Scientist: What is the target?

Colleague: An acyl carrier protein from Desulfovibrio, or possibly one domain of it.

Scientist: Here is the target sequence: MTHDPILHGVCTVIAEVLDLDAATLTAETYVFRDLDTESIDLLEYSIGMGRHFGIRMQDSVAFLKDLRVHIAHADSQAEDTNEEQLGGEQFTGNQSNLPHARRDQRITHLRTVYPHLTEERLAAMLDDLAASTNARPVLRIGDIAAYVRHALKK

And the starting binder, a 70-residue minibinder: NDDEEFYYMLRKLSELVKRYEDAAESGSGEVEEVKREFEEFKPEFYERVKGHKDYEYAKELMEKFEEYMQ

Folding the sequences together gives this model.
């Protein structure tokens, strides 16, 4: 929708850095997979958005830099919990090593790290990572817009 | 030529940023090596880009990268 000034501003900054037409960008556009974003471009996006919106960007959160580290951290916590429970008794009904239990634990942890993202978006990111043979980052323009919107509420 | 040197130094910065991101993504010990190289690179960068019309932007990029590595 052309009525989202935060999304529009994010698209404008990205388009200026990459010398693109902002009208071709949407919330669903992958920052790395769909665009020729290089690592240094993220720093330019951060500077540009900081100026445009009058905020100080926390790049690691805004650009999902440590996403895989946080997924691994959530998995490690699940393993610790399982070892503690299995040391005493067997559970026959619900095991935390099942794919859906691991997914729920990952989402719970990621919500604490990325409070600007909805549970639905976090779930979609995990599904995307699981389905993709391309290891390129899952970051979408909409994720950055959500970060900016959250930062502006302060 | 001021522009040639300026863009050369920006290209070197871009290479460091990419190396950092690749090393950080893989959990490689190269992250610490990139940080050491950056500390040696930093004074050379500022010396060679000072006086260029876009110096303040280049300085801002360096500061963002330094923050990014924290």
């Amino acid at each position: 929708m052309t009525h989202d000034p935060i999304l529009h501003g994010v698209c404008t900054v990205i388009a200026e850095v990459l010398d693109l037409d902002a009208a071709t960008l949407t919330a669903e556009t992958y920052v790395f997979r769909d665009l020729d974003t290089e690592s240094i471009d993220l720093l330019e996006y951060s500077i540009g958005m900081g100026r445009h919106f009058g905020i100080r960007m926390q790049d690691s959160v805004a650009f999902l830099k440590d996403l895989r580290v946080h997924i691994a951290h959530a998995d490690s916590q699940a393993e610790d919990t399982n070892e503690e429970q299995l040391g005493g008794e067997q559970f026959t009904g619900n095991q935390s090593n099942l794919p859906h239990a691991r997914r729920d634990q990952r989402i719970t942890h990621l919500r604490t790290v990325y409070p600007h993202l909805t549970e639905e978006r976090l779930a979609a990111m995990l599904d995307d990572l699981a389905a993709s043979t391309n290891a390129r980052p899952v970051l979408r323009i909409g994720d950055i817009a959500a970060y900016v919107r959250h930062a502006l509420k302060k | 030529n001021d522009d040639e040197e300026f863009y050369y130094m920006l290209r070197k910065l871009s290479e460091l940023v990419k190396r950092y991101e690749d090393a950080a993504e893989s959990g490689s010990g190269e992250v610490e090596e990139v940080k050491r190289e950056f500390e040696e690179f930093k004074p050379e960068f500022y010396e060679r880009v000072k006086g260029h019309k876009d110096y303040e932007y280049a300085k801002e990029l360096m500061e963002k990268f330094e923050e990014y590595m924290q």

Where does it sit?

Colleague: Its first and third helices lie against a largely helical site, where the target's hydrophobic I40, L43 and I47 are bordered by polar S39, E44, S46, R51, R56, D59 and K65. Every structure and binding outcome here is computed, with nothing measured.

Scientist: Would you anticipate weaker binding with the mutations V17T, E60R and E67K together?

Colleague: Yes, far weaker binding is predicted, with no reliable pose. Threonine puts a hydroxyl where valine meets target S39 and L43, and both charge reversals remove salt bridge partners, for target R51 and R56. Any of these could contribute.

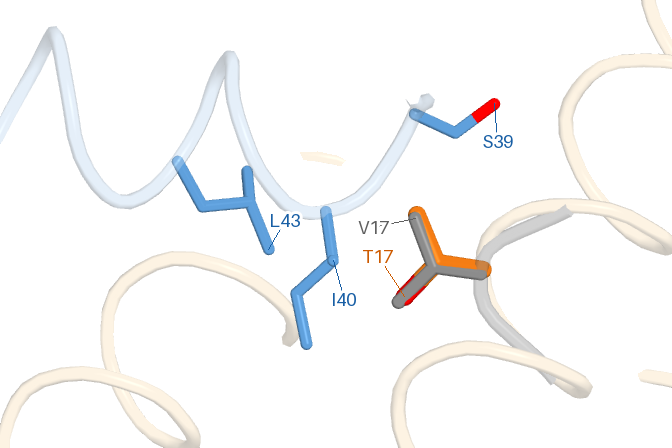
V17T laid onto the earlier pose by target S39, I40 and L43, with the old side chain gray, the new orange and target residues blue. These views use one predicted model apiece and draw its polar contacts as dashes; the text goes by what most predictions agree on, which may be fewer bonds.

Scientist: Would you expect S14V, K18Y and F65M to destabilise the complex?

Colleague: Yes, it is predicted to be greatly destabilised, and its pose is uncertain. In the parent sequence, S14 rests against target I40, K18 grazes target S39, and F65 covers target L43. Bulkier residues on the first helix or the lost ring might be responsible.

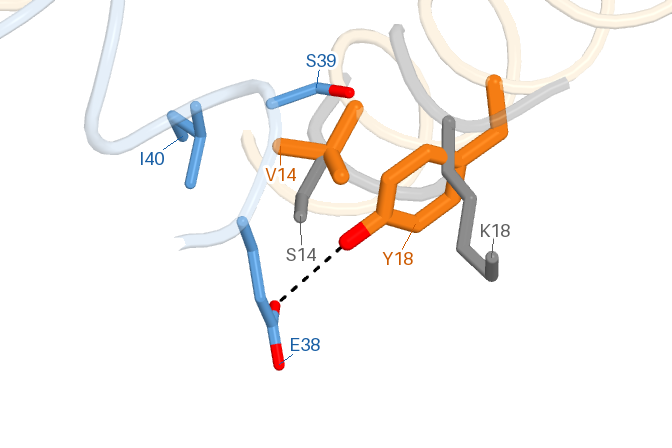
K18Y and S14V with target E38, S39 and I40.

Scientist: Which way does binding move with E25R, on the first helix?

Colleague: Sharply upward, by prediction. Glutamate makes no lasting target contact, whereas arginine hydrogen-bonds to the backbone of target F63 and L64 and leans against target P137. Its length and donor groups seem suited to reaching backbone carbonyls. Binder V17 also gains contact with target I40. This variant becomes the parent sequence.

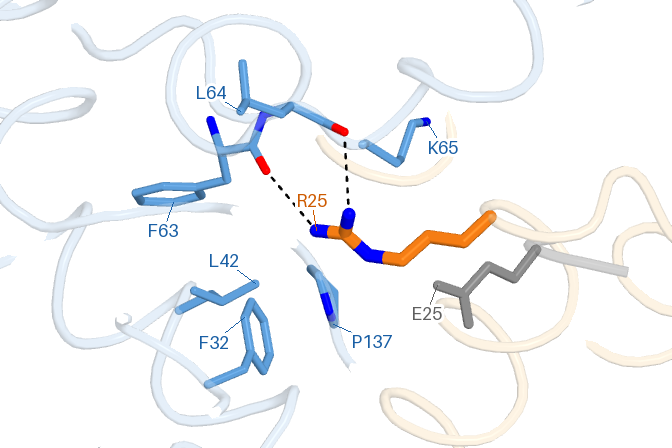
E25R with target F32, L42, F63, L64, K65 and P137.

Scientist: Should Y20K bind less well than that parent sequence?

Colleague: Yes, much weaker binding is anticipated, with no dependable pose. The tyrosine hydrogen-bonds to target K65. Lysine cannot accept that bond and would probably repel its former partner.

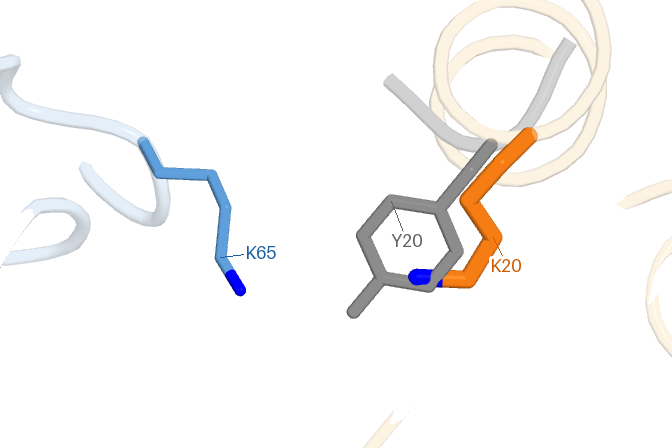
Y20K with target K65.

Scientist: Would Y68F, near the end of the third helix, destabilise the complex?

Colleague: Yes, severely, in the prediction. Tyrosine lies against target L43, D59, S60 and K65, and its backbone hydrogen-bonds to that lysine. Phenylalanine keeps only the packing with L43 and K65, and binder Y20 loses its hydrogen bond too. The hydroxyl apparently helps seat this whole corner.

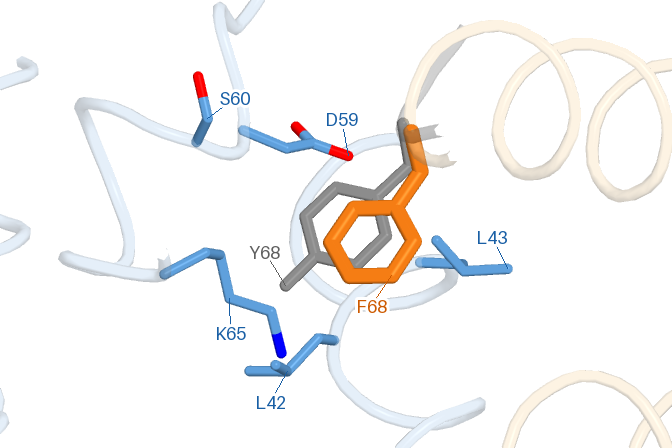
Y68F with target L42, L43, D59, S60 and K65.

Scientist: What direction does binding take with K64W?

Colleague: Steeply downward, as modelled, leaving no trustworthy pose. Lysine runs its carbon chain across target L43 and I47, while its tip hydrogen-bonds to target S46 and forms a salt bridge with target D59. Tryptophan lacks the charge and may be too bulky.

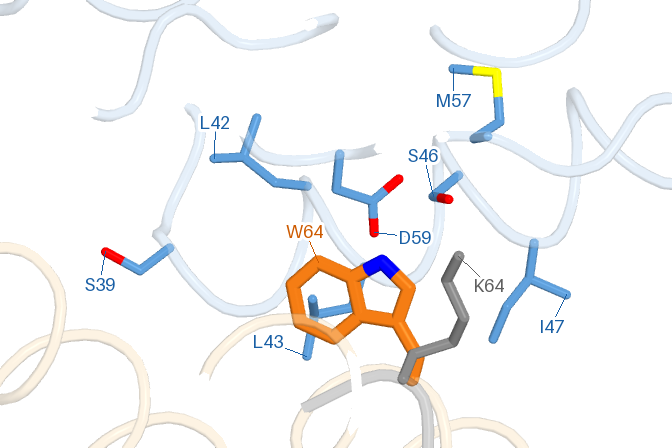
K64W laid onto the earlier pose, with target residues including L43, S46, I47 and D59.

Scientist: Do you anticipate poorer binding with F38Y, E60L and K64R?

Colleague: No, I anticipate better binding, and all three carry forward. Arginine keeps the lysine's contacts and hydrogen-bonds to the backbone of target M57, despite approaching the like charge of target R56. Leucine gives up the salt bridge to target R51 but offers target I47 a hydrophobic neighbour. Position 38, on the second helix, has no steady target contact either way. The credit cannot be assigned to one mutation.

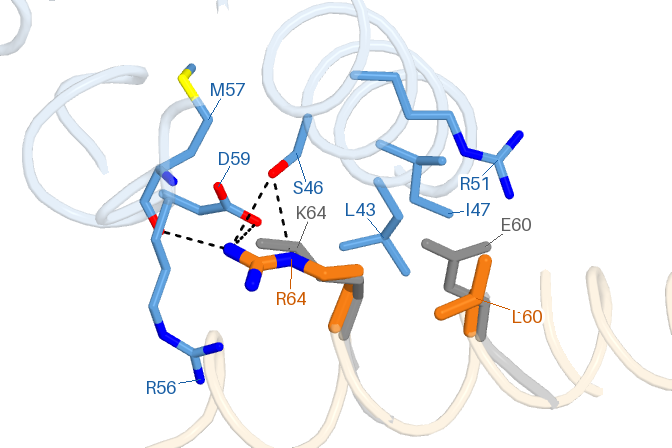
K64R and E60L with target residues including I47, R51, R56, M57 and D59.

Scientist: Would you expect V17A to destabilise the complex?

Colleague: Yes, it is likely less stable. Valine touches target S39, I40 and L43, while alanine reaches only the serine, presumably leaving a gap over the hydrophobic pair.

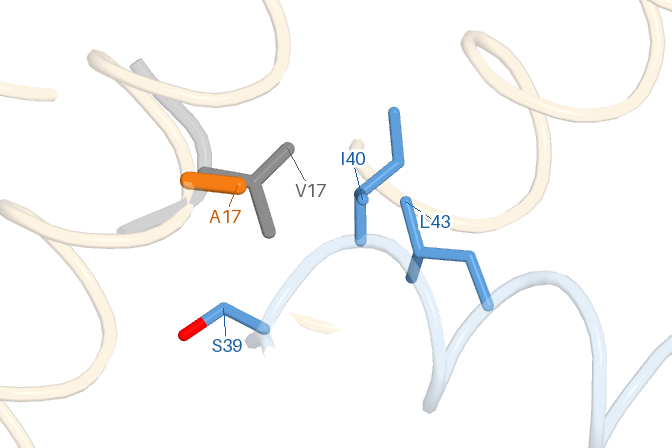
V17A with target S39, I40 and L43.

Scientist: And the direction for E21D?

Colleague: Upward: predicted binding improves, making this the parent sequence. Glutamate here merely rests against target S39, whereas aspartate also hydrogen-bonds to it. Glutamate made that bond in the starting design, so the shorter side chain may simply suit the current geometry better.

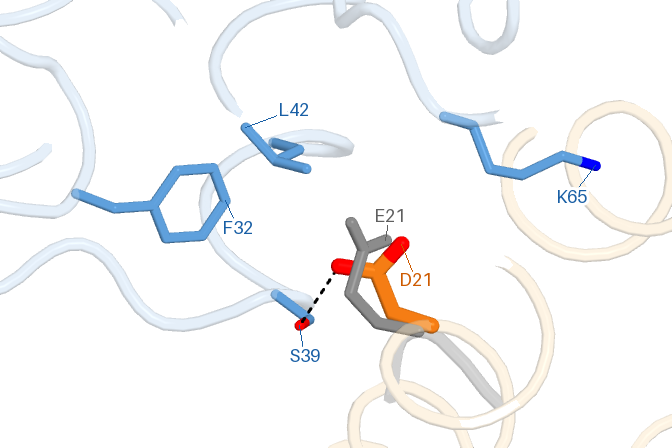
E21D with target F32, S39, L42 and K65.

Scientist: Would the variant with S14M, K18L and L61V bind less well?

Colleague: Yes, far less well by prediction, and its placement is unclear. Methionine may crowd target I40, leucine removes a positive charge near target E38, and valine shortens a side chain that spans target L43, E44 and I47. Their effects cannot be separated.

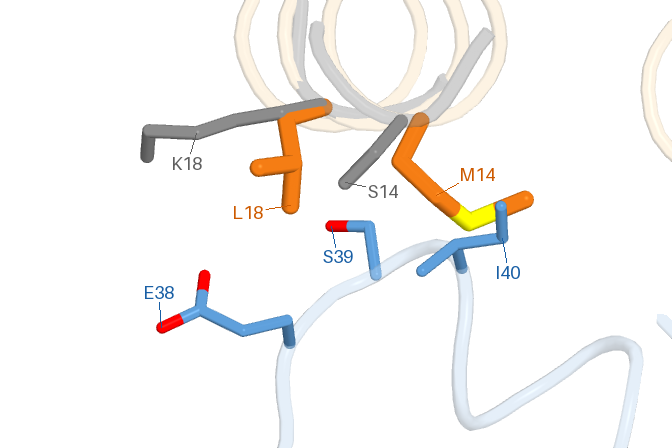
S14M and K18L laid onto the earlier pose, with target E38, S39 and I40.

Scientist: Is D21K likely to destabilise the complex?

Colleague: Yes, the computed loss is large, and the binder adopts a different pose. Instead of bonding to target S39, the lysine forms salt bridges with target D41 and E44, touches target I40 and hydrogen-bonds to the backbone of the target's V17. These contacts apparently do not make up for the original arrangement.

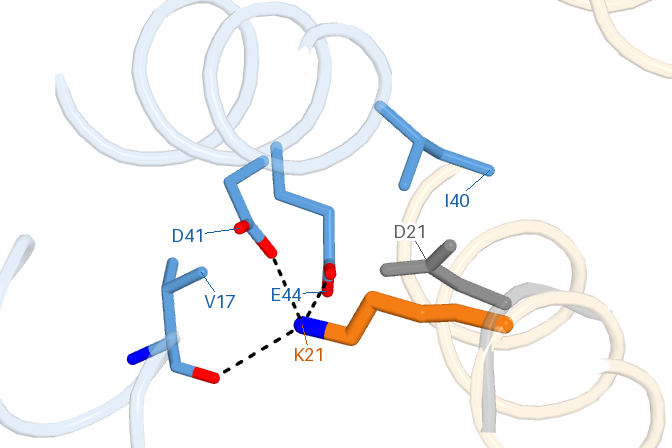
D21K, with the old binder laid onto the new pose, and target V17, I40, D41 and E44.

Scientist: Which way does binding go with A24E, L60W and Y68H?

Colleague: Far downward in the model, without a credible pose. Glutamate enlarges an alanine sitting against target K65, tryptophan adds bulk at target I47, and histidine loses tyrosine's reach. The last fits the Y68F result, though it is not isolated here.

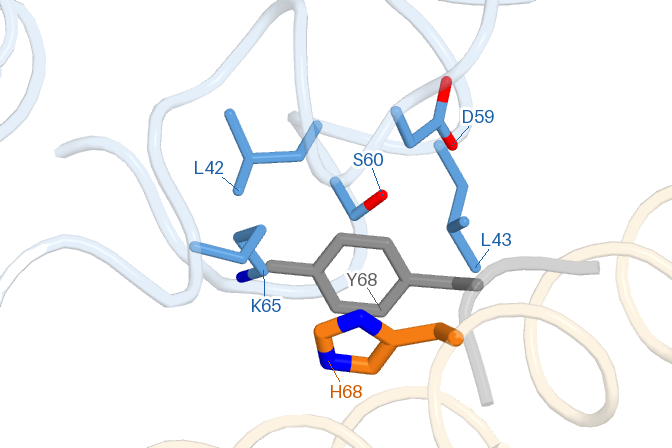
Y68H with target L42, L43, D59, S60 and K65.

Scientist: Would you anticipate weaker binding from V17S, L60F and F65I?

Colleague: Yes, much weaker binding is expected, and no pose is convincing. Serine shrinks valine and makes it polar, while the other mutations reshape the packing over target I47 and L43. The valine's loss could matter, as with V17A, but so could the others.

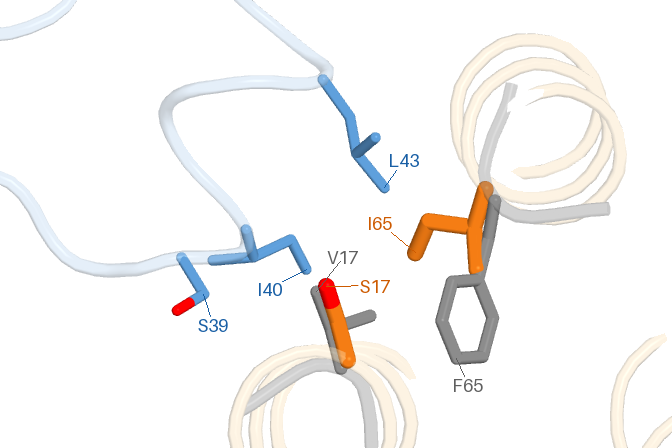
V17S and F65I laid onto the earlier pose, with target S39, I40 and L43.

Scientist: Would Y68M destabilise the complex?

Colleague: Yes, it is likely destabilised. Methionine only brushes target L43 and K65. Binder Y20 and A24 also lose their contacts with target K65, and binder R25 its bond to target F63. Tyrosine again seems to support its neighbours, although the contacts do not explain why methionine costs less than phenylalanine did.

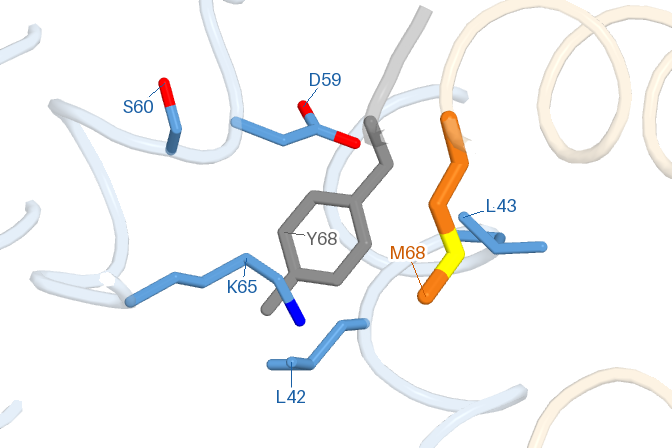
Y68M with target L42, L43, D59, S60 and K65.

Scientist: What is the direction of change for L61K?

Colleague: Strongly downward, by prediction, with the pose unresolved. Leucine nestles against target L43, E44 and I47. Although the glutamate might seem a partner for lysine, placing a charge against the hydrophobic pair probably costs too much.

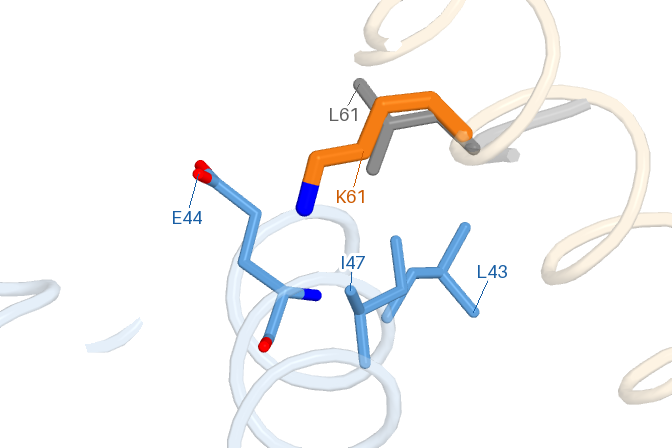
L61K with target L43, E44 and I47.

Scientist: Should Q70E, at the binder's tail, bind less well than the parent sequence?

Colleague: No, comparable binding is anticipated. Glutamine only skims target K65, and glutamate forms no lasting contact despite its complementary charge, perhaps because the tail is mobile. The parent sequence stays.

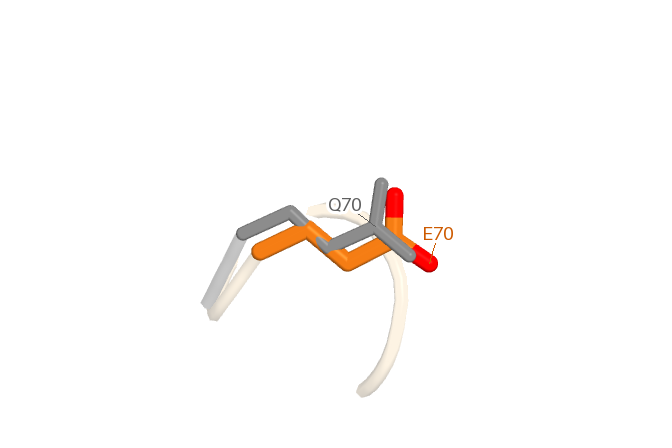
Q70E, with no target residue close enough to be drawn.

Scientist: Which design is best overall?

Colleague: The one carrying E21D, E25R, F38Y, E60L and K64R, predicted to bind far better than the start, with a confidently modelled interface: NDDEEFYYMLRKLSELVKRYDDAARSGSGEVEEVKREYEEFKPEFYERVKGHKDYEYAKLLMERFEEYMQ

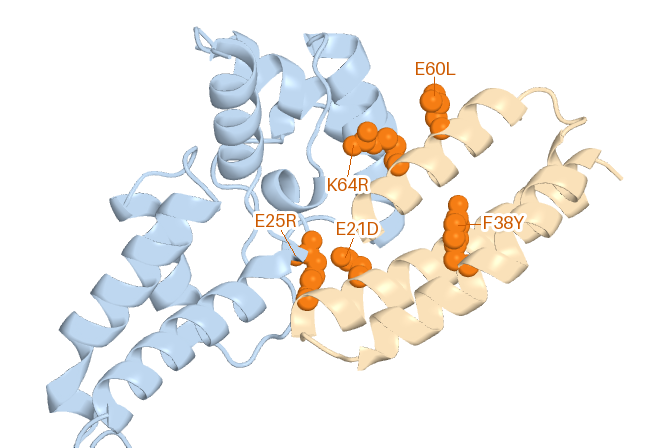
The final complex, with the target pale blue, the binder pale orange and side chains that differ from the start as orange spheres.

Scientist: So what does this target want from a binder?

Colleague: The predictions favor well-fitted hydrophobic cover for target I40, L43 and I47, especially from binder V17 and L61, alongside L13, L60 and F65. Around that, they favor aspartate at binder position 21 for target S39, arginine at 25 for the backbone of target F63 and L64, and a long positive side chain at 64 for target S46 and D59. Tyrosines at 20 and 68 hold the region around target K65. Binder Y57 and E67 pair with target E44 and R56, though neither is tested alone. The changes to avoid are shrinking V17, putting lysine at 20, 21 or 61, putting tryptophan at 64, and replacing Y68, even with phenylalanine.